# Reshaping a minibinder for a WXG100 protein

The target was a protein annotated as a WXG100 family type VII secretion target.

Target sequence: MSDHGMSHVSGIQAGRDVRIEQSTVTVGHSTATGAPVSTEYATAVAELRRAVSLLVGELRKNEEQYEDGAELVEAGERIEAELDRDEPRWSSIQRWLGFIAPGVHATAAVAADVEAIQGGVTTLLTALI

Starting binder sequence: KEIIYALISVLFILFYIRQSKIEKLKKKAGGGDEKKVEEEIKKINEKFSSPFSSILSVIKKLS

In silico complex, binder last:
Amino acid sequence: MSDHGMSHVSGIQAGRDVRIEQSTVTVGHSTATGAPVSTEYATAVAELRRAVSLLVGELRKNEEQYEDGAELVEAGERIEAELDRDEPRWSSIQRWLGFIAPGVHATAAVAADVEAIQGGVTTLLTALI
Amino acid sequence: KEIIYALISVLFILFYIRQSKIEKLKKKAGGGDEKKVEEEIKKINEKFSSPFSSILSVIKKLS
Repeated sequence: MSDHGMSHVSGIQAGRDVRIEQSTVTVGHSTATGAPVSTEYATAVAELRRAVSLLVGELRKNEEQYEDGAELVEAGERIEAELDRDEPRWSSIQRWLGFIAPGVHATAAVAADVEAIQGGVTTLLTALI
Repeated sequence: KEIIYALISVLFILFYIRQSKIEKLKKKAGGGDEKKVEEEIKKINEKFSSPFSSILSVIKKLS
């Protein structure tokens, strides 16, 4: 009486299972085998890790142009390591991001036209709303 | 909730890095080779476009 009787139902947007290890599902069902509550969480953590890796790579390439570039790179590397934990300590990640953001922002403001930066920030905020 | 804040923070940081790279490139060119500068700016925008879209998508899904 469970989901087996609906094997031909295409709930892909809803995430139905049916795969290699056990075709079970939650939010619809999915190919991921993690805990149900962590499907959206796991995706977000993976994306954050990818974004932080890009961030660290850019900081390393241009370490000299930042006032405390080596410290920014170290903070980013600590975030990468934290995201590899089973349960990342988000307060630590927020603290390290709070250290990196001002250092990068200050450099961008010196290097860029203030109006271009404000326009881009406004666009980003609008997209988030 | 904390992960949404972290994603937003990284998005802003990446945006500032992109803007800094673009402005540095414009200063380096000194207005002499605008076509070359445009090509390099396009490469920078392409490099950051996918991460921006992915991060925004995840933020919207979580919020």

All structures and effects on binding described here were computed, and none was measured.

## The faces of the two binder helices

The starting binder served as the template, and the first variant changed its Phe12 to Tyr, Leu14 to Val and Phe48 to Asn. The modelled interface deteriorated sharply, and the binder could not be placed reliably. In the template's first helix, Phe12 had rested against target Val121, Leu124 and Leu125, and Leu14 against target Leu54 and Leu55. Phe48, in the second helix, had met target Glu58. Added polarity and reduced bulk probably suited this largely nonpolar surface poorly.

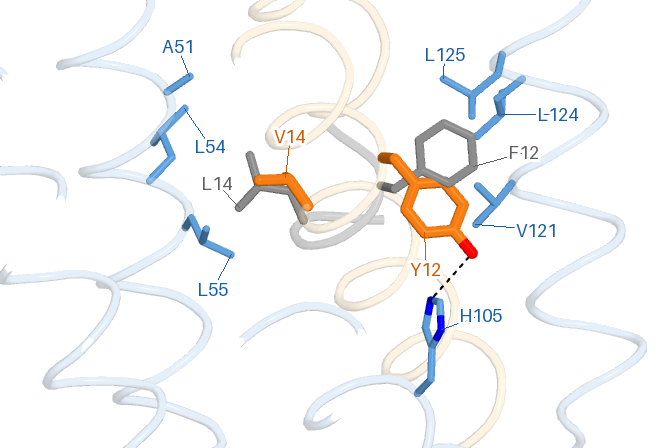
Phe12 to Tyr and Leu14 to Val, with old side chains gray, new ones orange and target residues, including Leu54, Leu55, Val121 and Leu124, blue. Throughout, dashed lines are the polar contacts of just the one model drawn; only those that persist from model to model count as bonds in the text.

Mutating Val10 to Phe, Val58 to Asn and Leu62 to Val also made the modelled interface much worse, leaving no trustworthy pose. Val10 had sat among target Leu48, Ala51 and Leu97, where a ring may not fit. On the second helix, Val58 had met target Ala44 and Glu47, while Leu62 had grazed target Glu40 and Ala44, so lost packing there could also have contributed.

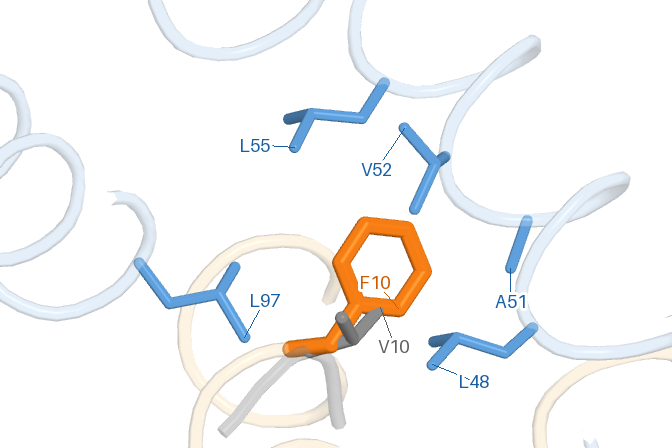
Val10 to Phe among target Leu48, Ala51, Val52, Leu55 and Leu97.

With Ser20 to Phe, Ile55 to Asn and Leu56 to Arg, the modelled interface deteriorated severely, and the binder's placement became uncertain. Ser20 had lain against target Ala108, Ile55 against target Glu47 and Ala51, and Leu56 against target Ala127 and Leu128. Crowding at position 20 and the cost of burying polar groups on the second helix were both plausible causes.

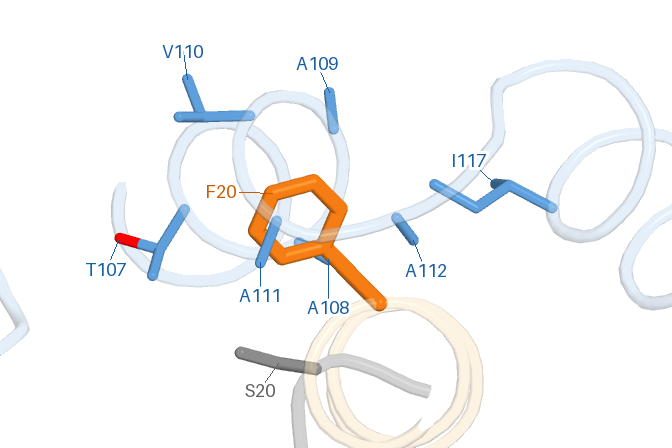
Ser20 to Phe, overlaid on the template's pose, near target Thr107, Ala108, Ala111 and Ile117.

Ser63 to Gln, at the binder's C-terminus, left the modelled interface essentially unchanged. Serine had made no lasting contact, and the longer glutamine only brushed target Leu128. The starting binder remained the template.

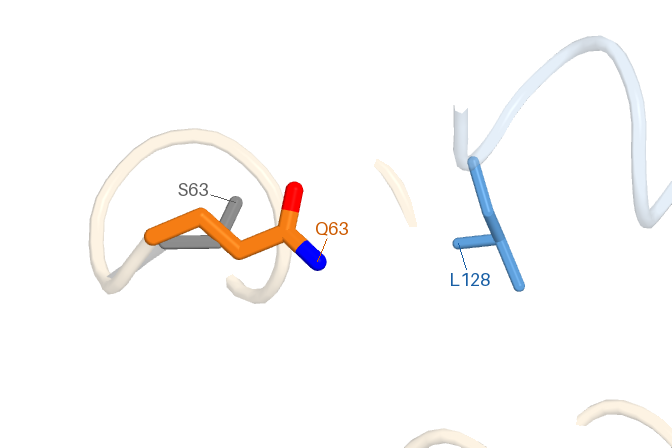
Ser63 to Gln beside target Leu128.

Val58 to Ile made no appreciable difference to the modelled interface and was not kept. Both branched side chains lay against target Ala44 and Glu47, so the extra carbon found no new partner. Elsewhere, binder Lys47 and Phe48 reached target Leu54, while binder Ile55 lost its packing with target Glu47.

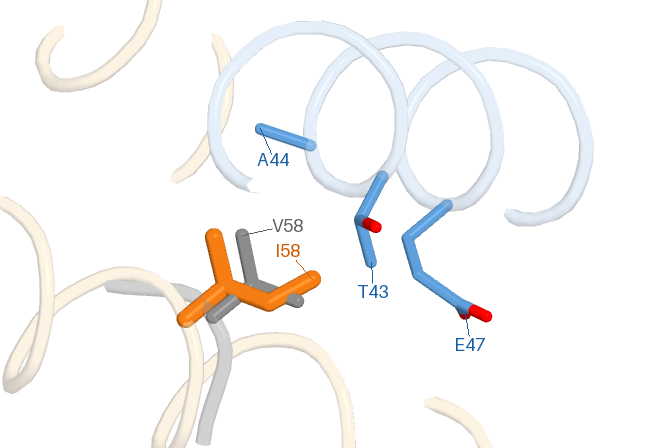
Val58 to Ile beside target Thr43, Ala44 and Glu47.

## Around target Leu54 and Glu58

When Glu23 to Tyr, Lys47 to His and Val58 to Met were combined, the modelled interface held about level, and the template was retained. Tyr23 covered target Ala111 and Ala112 as glutamate had. Lys47 had formed a salt bridge with target Glu58 but sat near the like charge of target Lys61. Histidine instead hydrogen-bonded to that glutamate, perhaps giving up attraction and repulsion together. Met58 extended the valine's contacts to target Thr43.

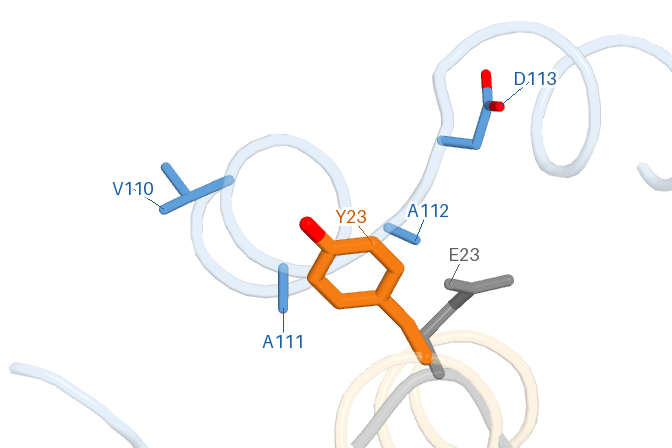
Glu23 to Tyr near target Val110, Ala111, Ala112 and Asp113.

A variant carrying Leu7 to Met, Ile13 to Val and Lys47 to Tyr neither improved nor worsened the modelled interface noticeably, and was set aside. Met7 kept target Leu48 and added target Ala44. The smaller Val13 still reached target Leu55, Ile100, Ala101 and Val104. Tyr47 replaced the salt bridge with a hydrogen bond and leaned on target Leu54, which binder Leu14 no longer did. Gains and losses may have cancelled.

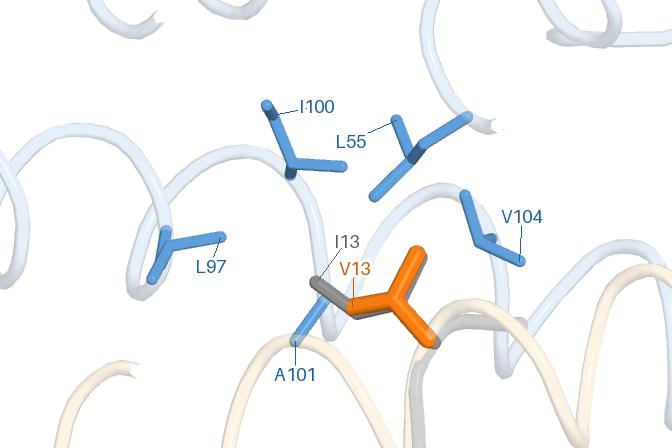
Ile13 to Val among target Leu55, Ile100, Ala101 and Val104.

After Leu14 to Phe alone, the modelled interface deteriorated, so leucine stayed. The ring retained target Leu54 and Leu55 and added target Ala51, but binder Tyr16 lost its packing against target Ala108. The bulkier side chain may have altered how the helix sat, a reminder that touching more of the target need not mean fitting it better.

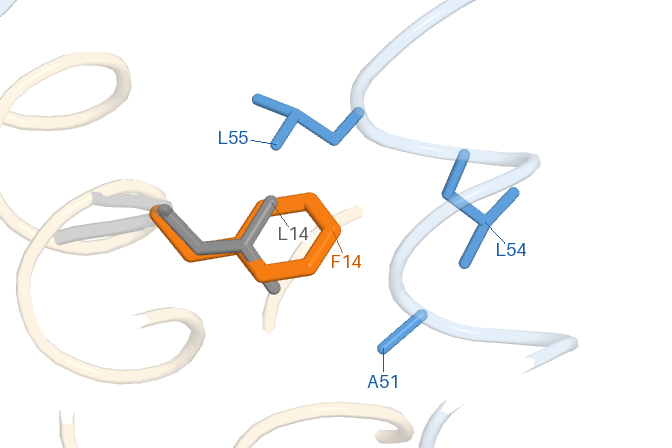
Leu14 to Phe against target Ala51, Leu54 and Leu55.

Ser9 to Glu, Lys21 to Leu and Ser63 to Gln together improved the modelled interface, and this variant became the template. Glu9 lay against target Leu97, as serine had. Leu21 gave up a salt bridge with target Glu58 and only skimmed it, while Gln63 grazed target Leu128 and Ile129. New packing appeared elsewhere, with binder Ile17, Phe48 and Leu62 meeting target Leu59, Leu54 and Ala44, respectively. Because Ser63 to Gln had been neutral alone, the gain probably involved one or both of the other mutations, although their own contacts did not explain it.

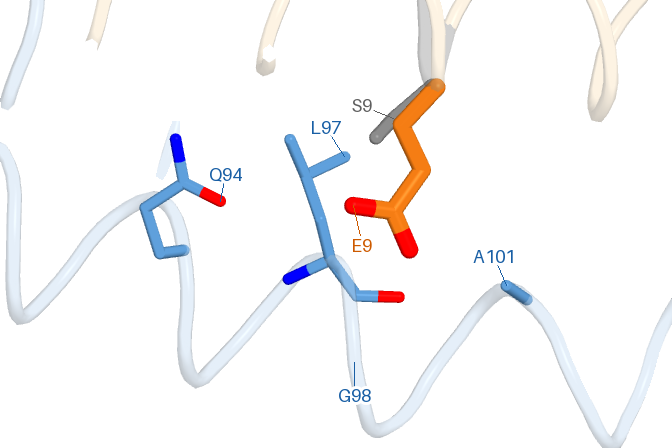
Ser9 to Glu near target Gln94, Leu97, Gly98 and Ala101.

## The patches at target Ala51 and His105

On the new template, Tyr16 to Phe, Ile55 to Asp and Lys60 to Met caused a large deterioration of the modelled interface. Phe16 preserved tyrosine's contacts with target His105, Ala108 and Ile117, whereas Met60 lost lysine's contact with target Ala127. Asp55 gave up packing against target Glu47 and Ala51 and put a negative charge beside that glutamate. This made the aspartate the likeliest cause, though it was not tested alone.

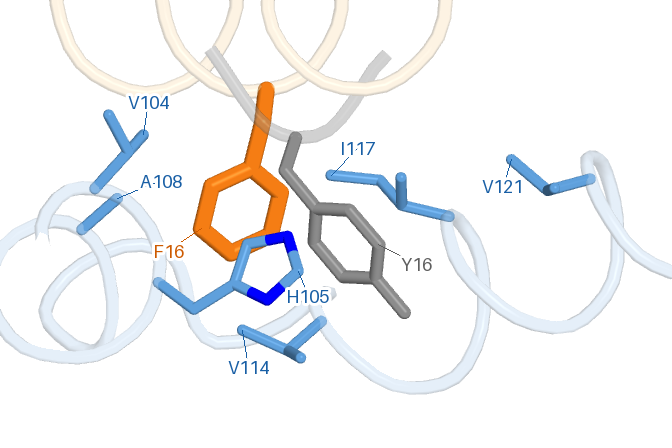
Tyr16 to Phe near target His105, Ala108, Ile117 and Val121.

With Arg18 to Ser, Leu25 to Ala and Ile55 to Leu, the modelled interface improved, and all three mutations entered the template. Positions 18 and 25 had no persistent target contact before or after. Binder Leu55 stayed on target Ala51 but, unlike isoleucine, did not pack against target Glu47. Binder Leu14 also reached target Ala51, and binder Ala6 moved from target Leu48 to Trp90. Leucine's different branching may have let the helices settle better, but indirect effects of the other mutations were also possible.

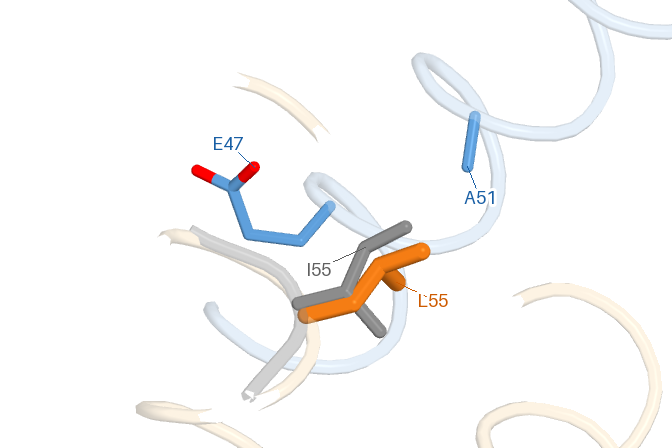
Ile55 to Leu beside target Glu47 and Ala51.

Next came Lys27 to Tyr, Ser54 to Lys and Leu55 to Arg. The modelled interface deteriorated greatly, and no dependable pose emerged. Lys27 and Ser54 had only brushed target Ala111 and Glu47, respectively, whereas binder Leu55 had been seated on target Ala51. A long, charged arginine at that nonpolar spot was the main suspect, in line with the variants carrying asparagine or aspartate there.

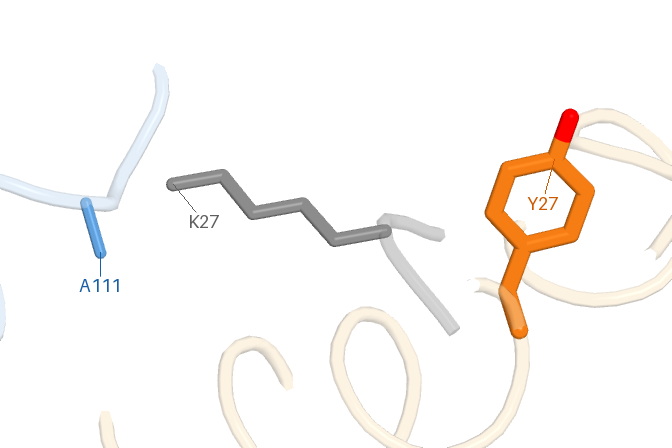
Lys27 to Tyr, overlaid on the template's pose, near target Ala111.

Changing Glu9 to Ser, Tyr16 to Ser and Gln63 to Asn left the modelled interface far poorer, and the template stood. Ser9 kept target Leu97 but lost target Ala101, and Asn63 lacked glutamine's hydrogen bond to the backbone of target Leu128. Ser16 hydrogen-bonded to target His105 but did not replace the ring's packing across target His105, Ala108 and Ile117. Binder Phe12 also came away from target Leu124 and Leu125, suggesting that the missing ring had helped seat its neighbour.

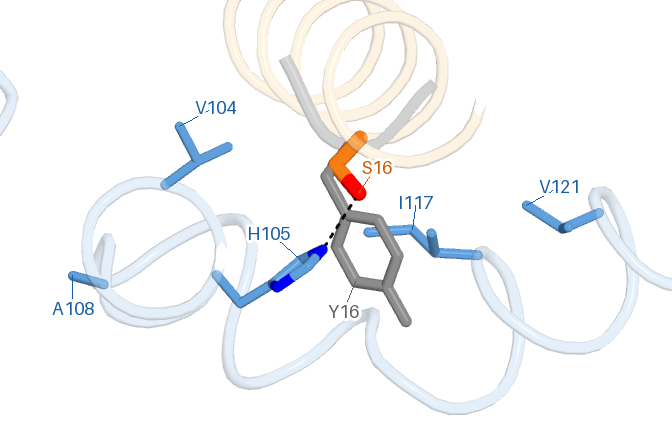
Tyr16 to Ser near target His105, Ala108, Ile117 and Val121.

## The binder's N-terminus and target Trp90

The single mutation Lys1 to Glu improved the modelled interface and was carried into the template. The contacts did not explain why: neither residue steadily touched the target, and binder Gln63 even lost its hydrogen bond to target Leu128. A negative charge near the start of a helix can stabilize it through the helix dipole, which may have mattered here.

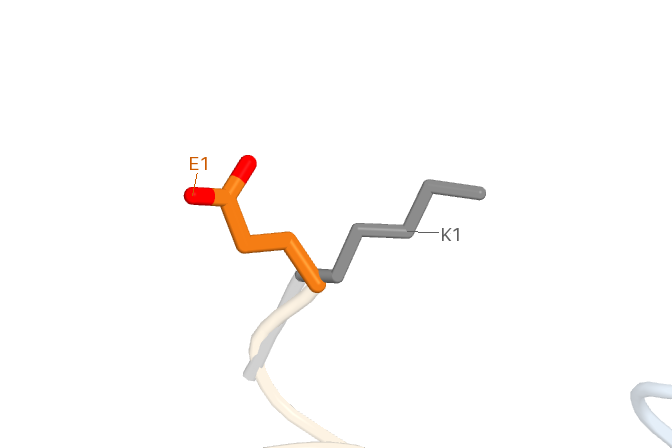
Lys1 to Glu, with no target residue near enough to be drawn.

Leu7 to Tyr left the modelled interface about as good as before and was not adopted. Leucine had rested on target Leu48. Tyrosine also reached target Ala44 and Trp90 and hydrogen-bonded to the backbone of target Ala44 and Val45. However, binder Ile3 lost its contacts with that same alanine and valine, so the ring may simply have taken over a neighbour's surface.

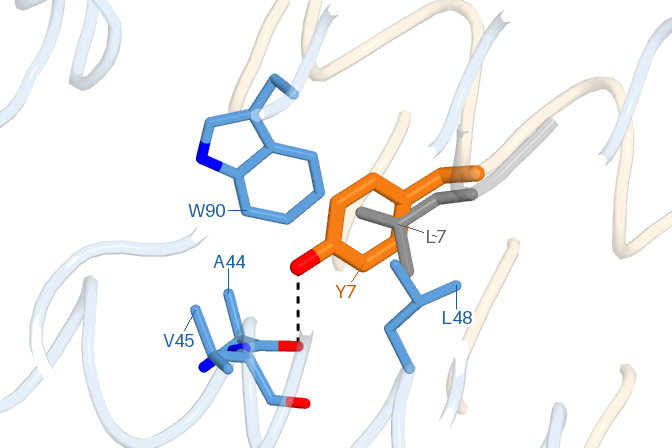
Leu7 to Tyr among target Ala44, Val45, Leu48 and Trp90.

When Ile3 to Glu was combined with Leu55 to Ile and Val58 to Phe, the modelled interface deteriorated steeply. Glu3 lost isoleucine's contact with target Val45 and brought a charge among target Tyr41, Ala44 and Trp90, where shedding water was probably costly. Ile55 only grazed target Glu47 and Ala51. Phe58 exchanged target Glu47 for Thr43, and binder Leu62 lost target Ala44. Any of the three mutations could have contributed.

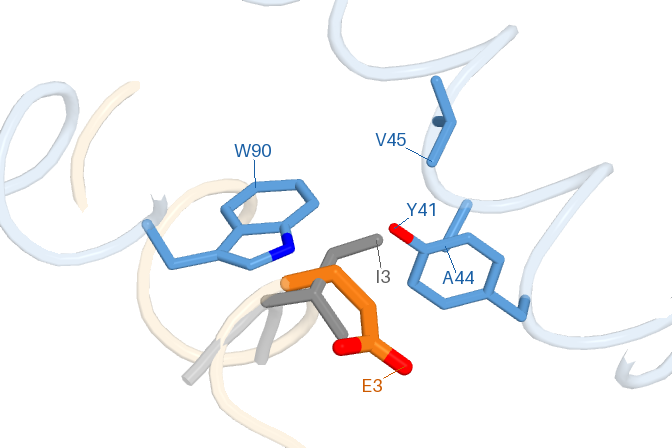
Ile3 to Glu among target Tyr41, Ala44, Val45 and Trp90.

## The interface as a whole

The best design was the template carrying Lys1 to Glu, Ser9 to Glu, Arg18 to Ser, Lys21 to Leu, Leu25 to Ala, Ile55 to Leu and Ser63 to Gln. Its interface was confidently modelled and greatly improved over the starting one.

Final binder sequence: EEIIYALIEVLFILFYISQSLIEKAKKKAGGGDEKKVEEEIKKINEKFSSPFSSLLSVIKKLQ

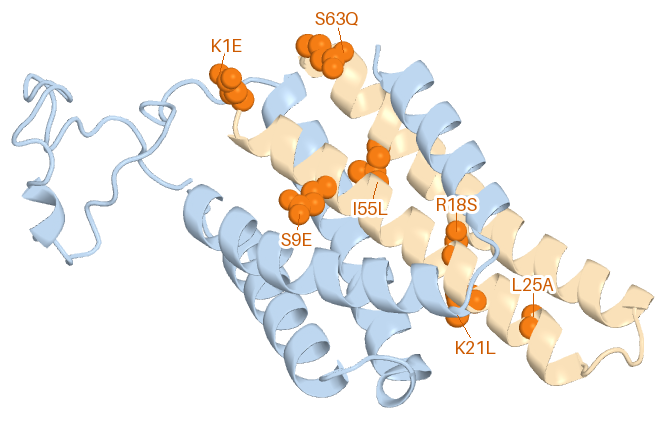
The final complex, with the target pale blue, the binder pale orange and the side chains that differ from the start as orange spheres.

The predictions favored a continuous nonpolar face on the binder's first helix. Aliphatic Ile3, Val10, Ile13 and Leu14 covered the target from Tyr41 to Leu55 and from Trp90 to Val104, while aromatic Phe12, Phe15 and Tyr16 covered it from His105 to Leu125. On the second helix, they favored leucine at position 55 against target Ala51, supported by binder Leu56, Val58 and Ile59. Glutamate was preferred to lysine at binder position 1, the only gain traced to a single mutation.

The models allowed some freedom in the binder: methionine or tyrosine at 7, valine at 13, isoleucine or methionine at 58, and histidine or tyrosine at 47 as a partner for target Glu58. They disfavored phenylalanine at 14. Less certainly, because these mutations came in combinations, they argued against polar or charged side chains at 3, 55 and 56, a bulky ring at 10, and loss of the ring at 16.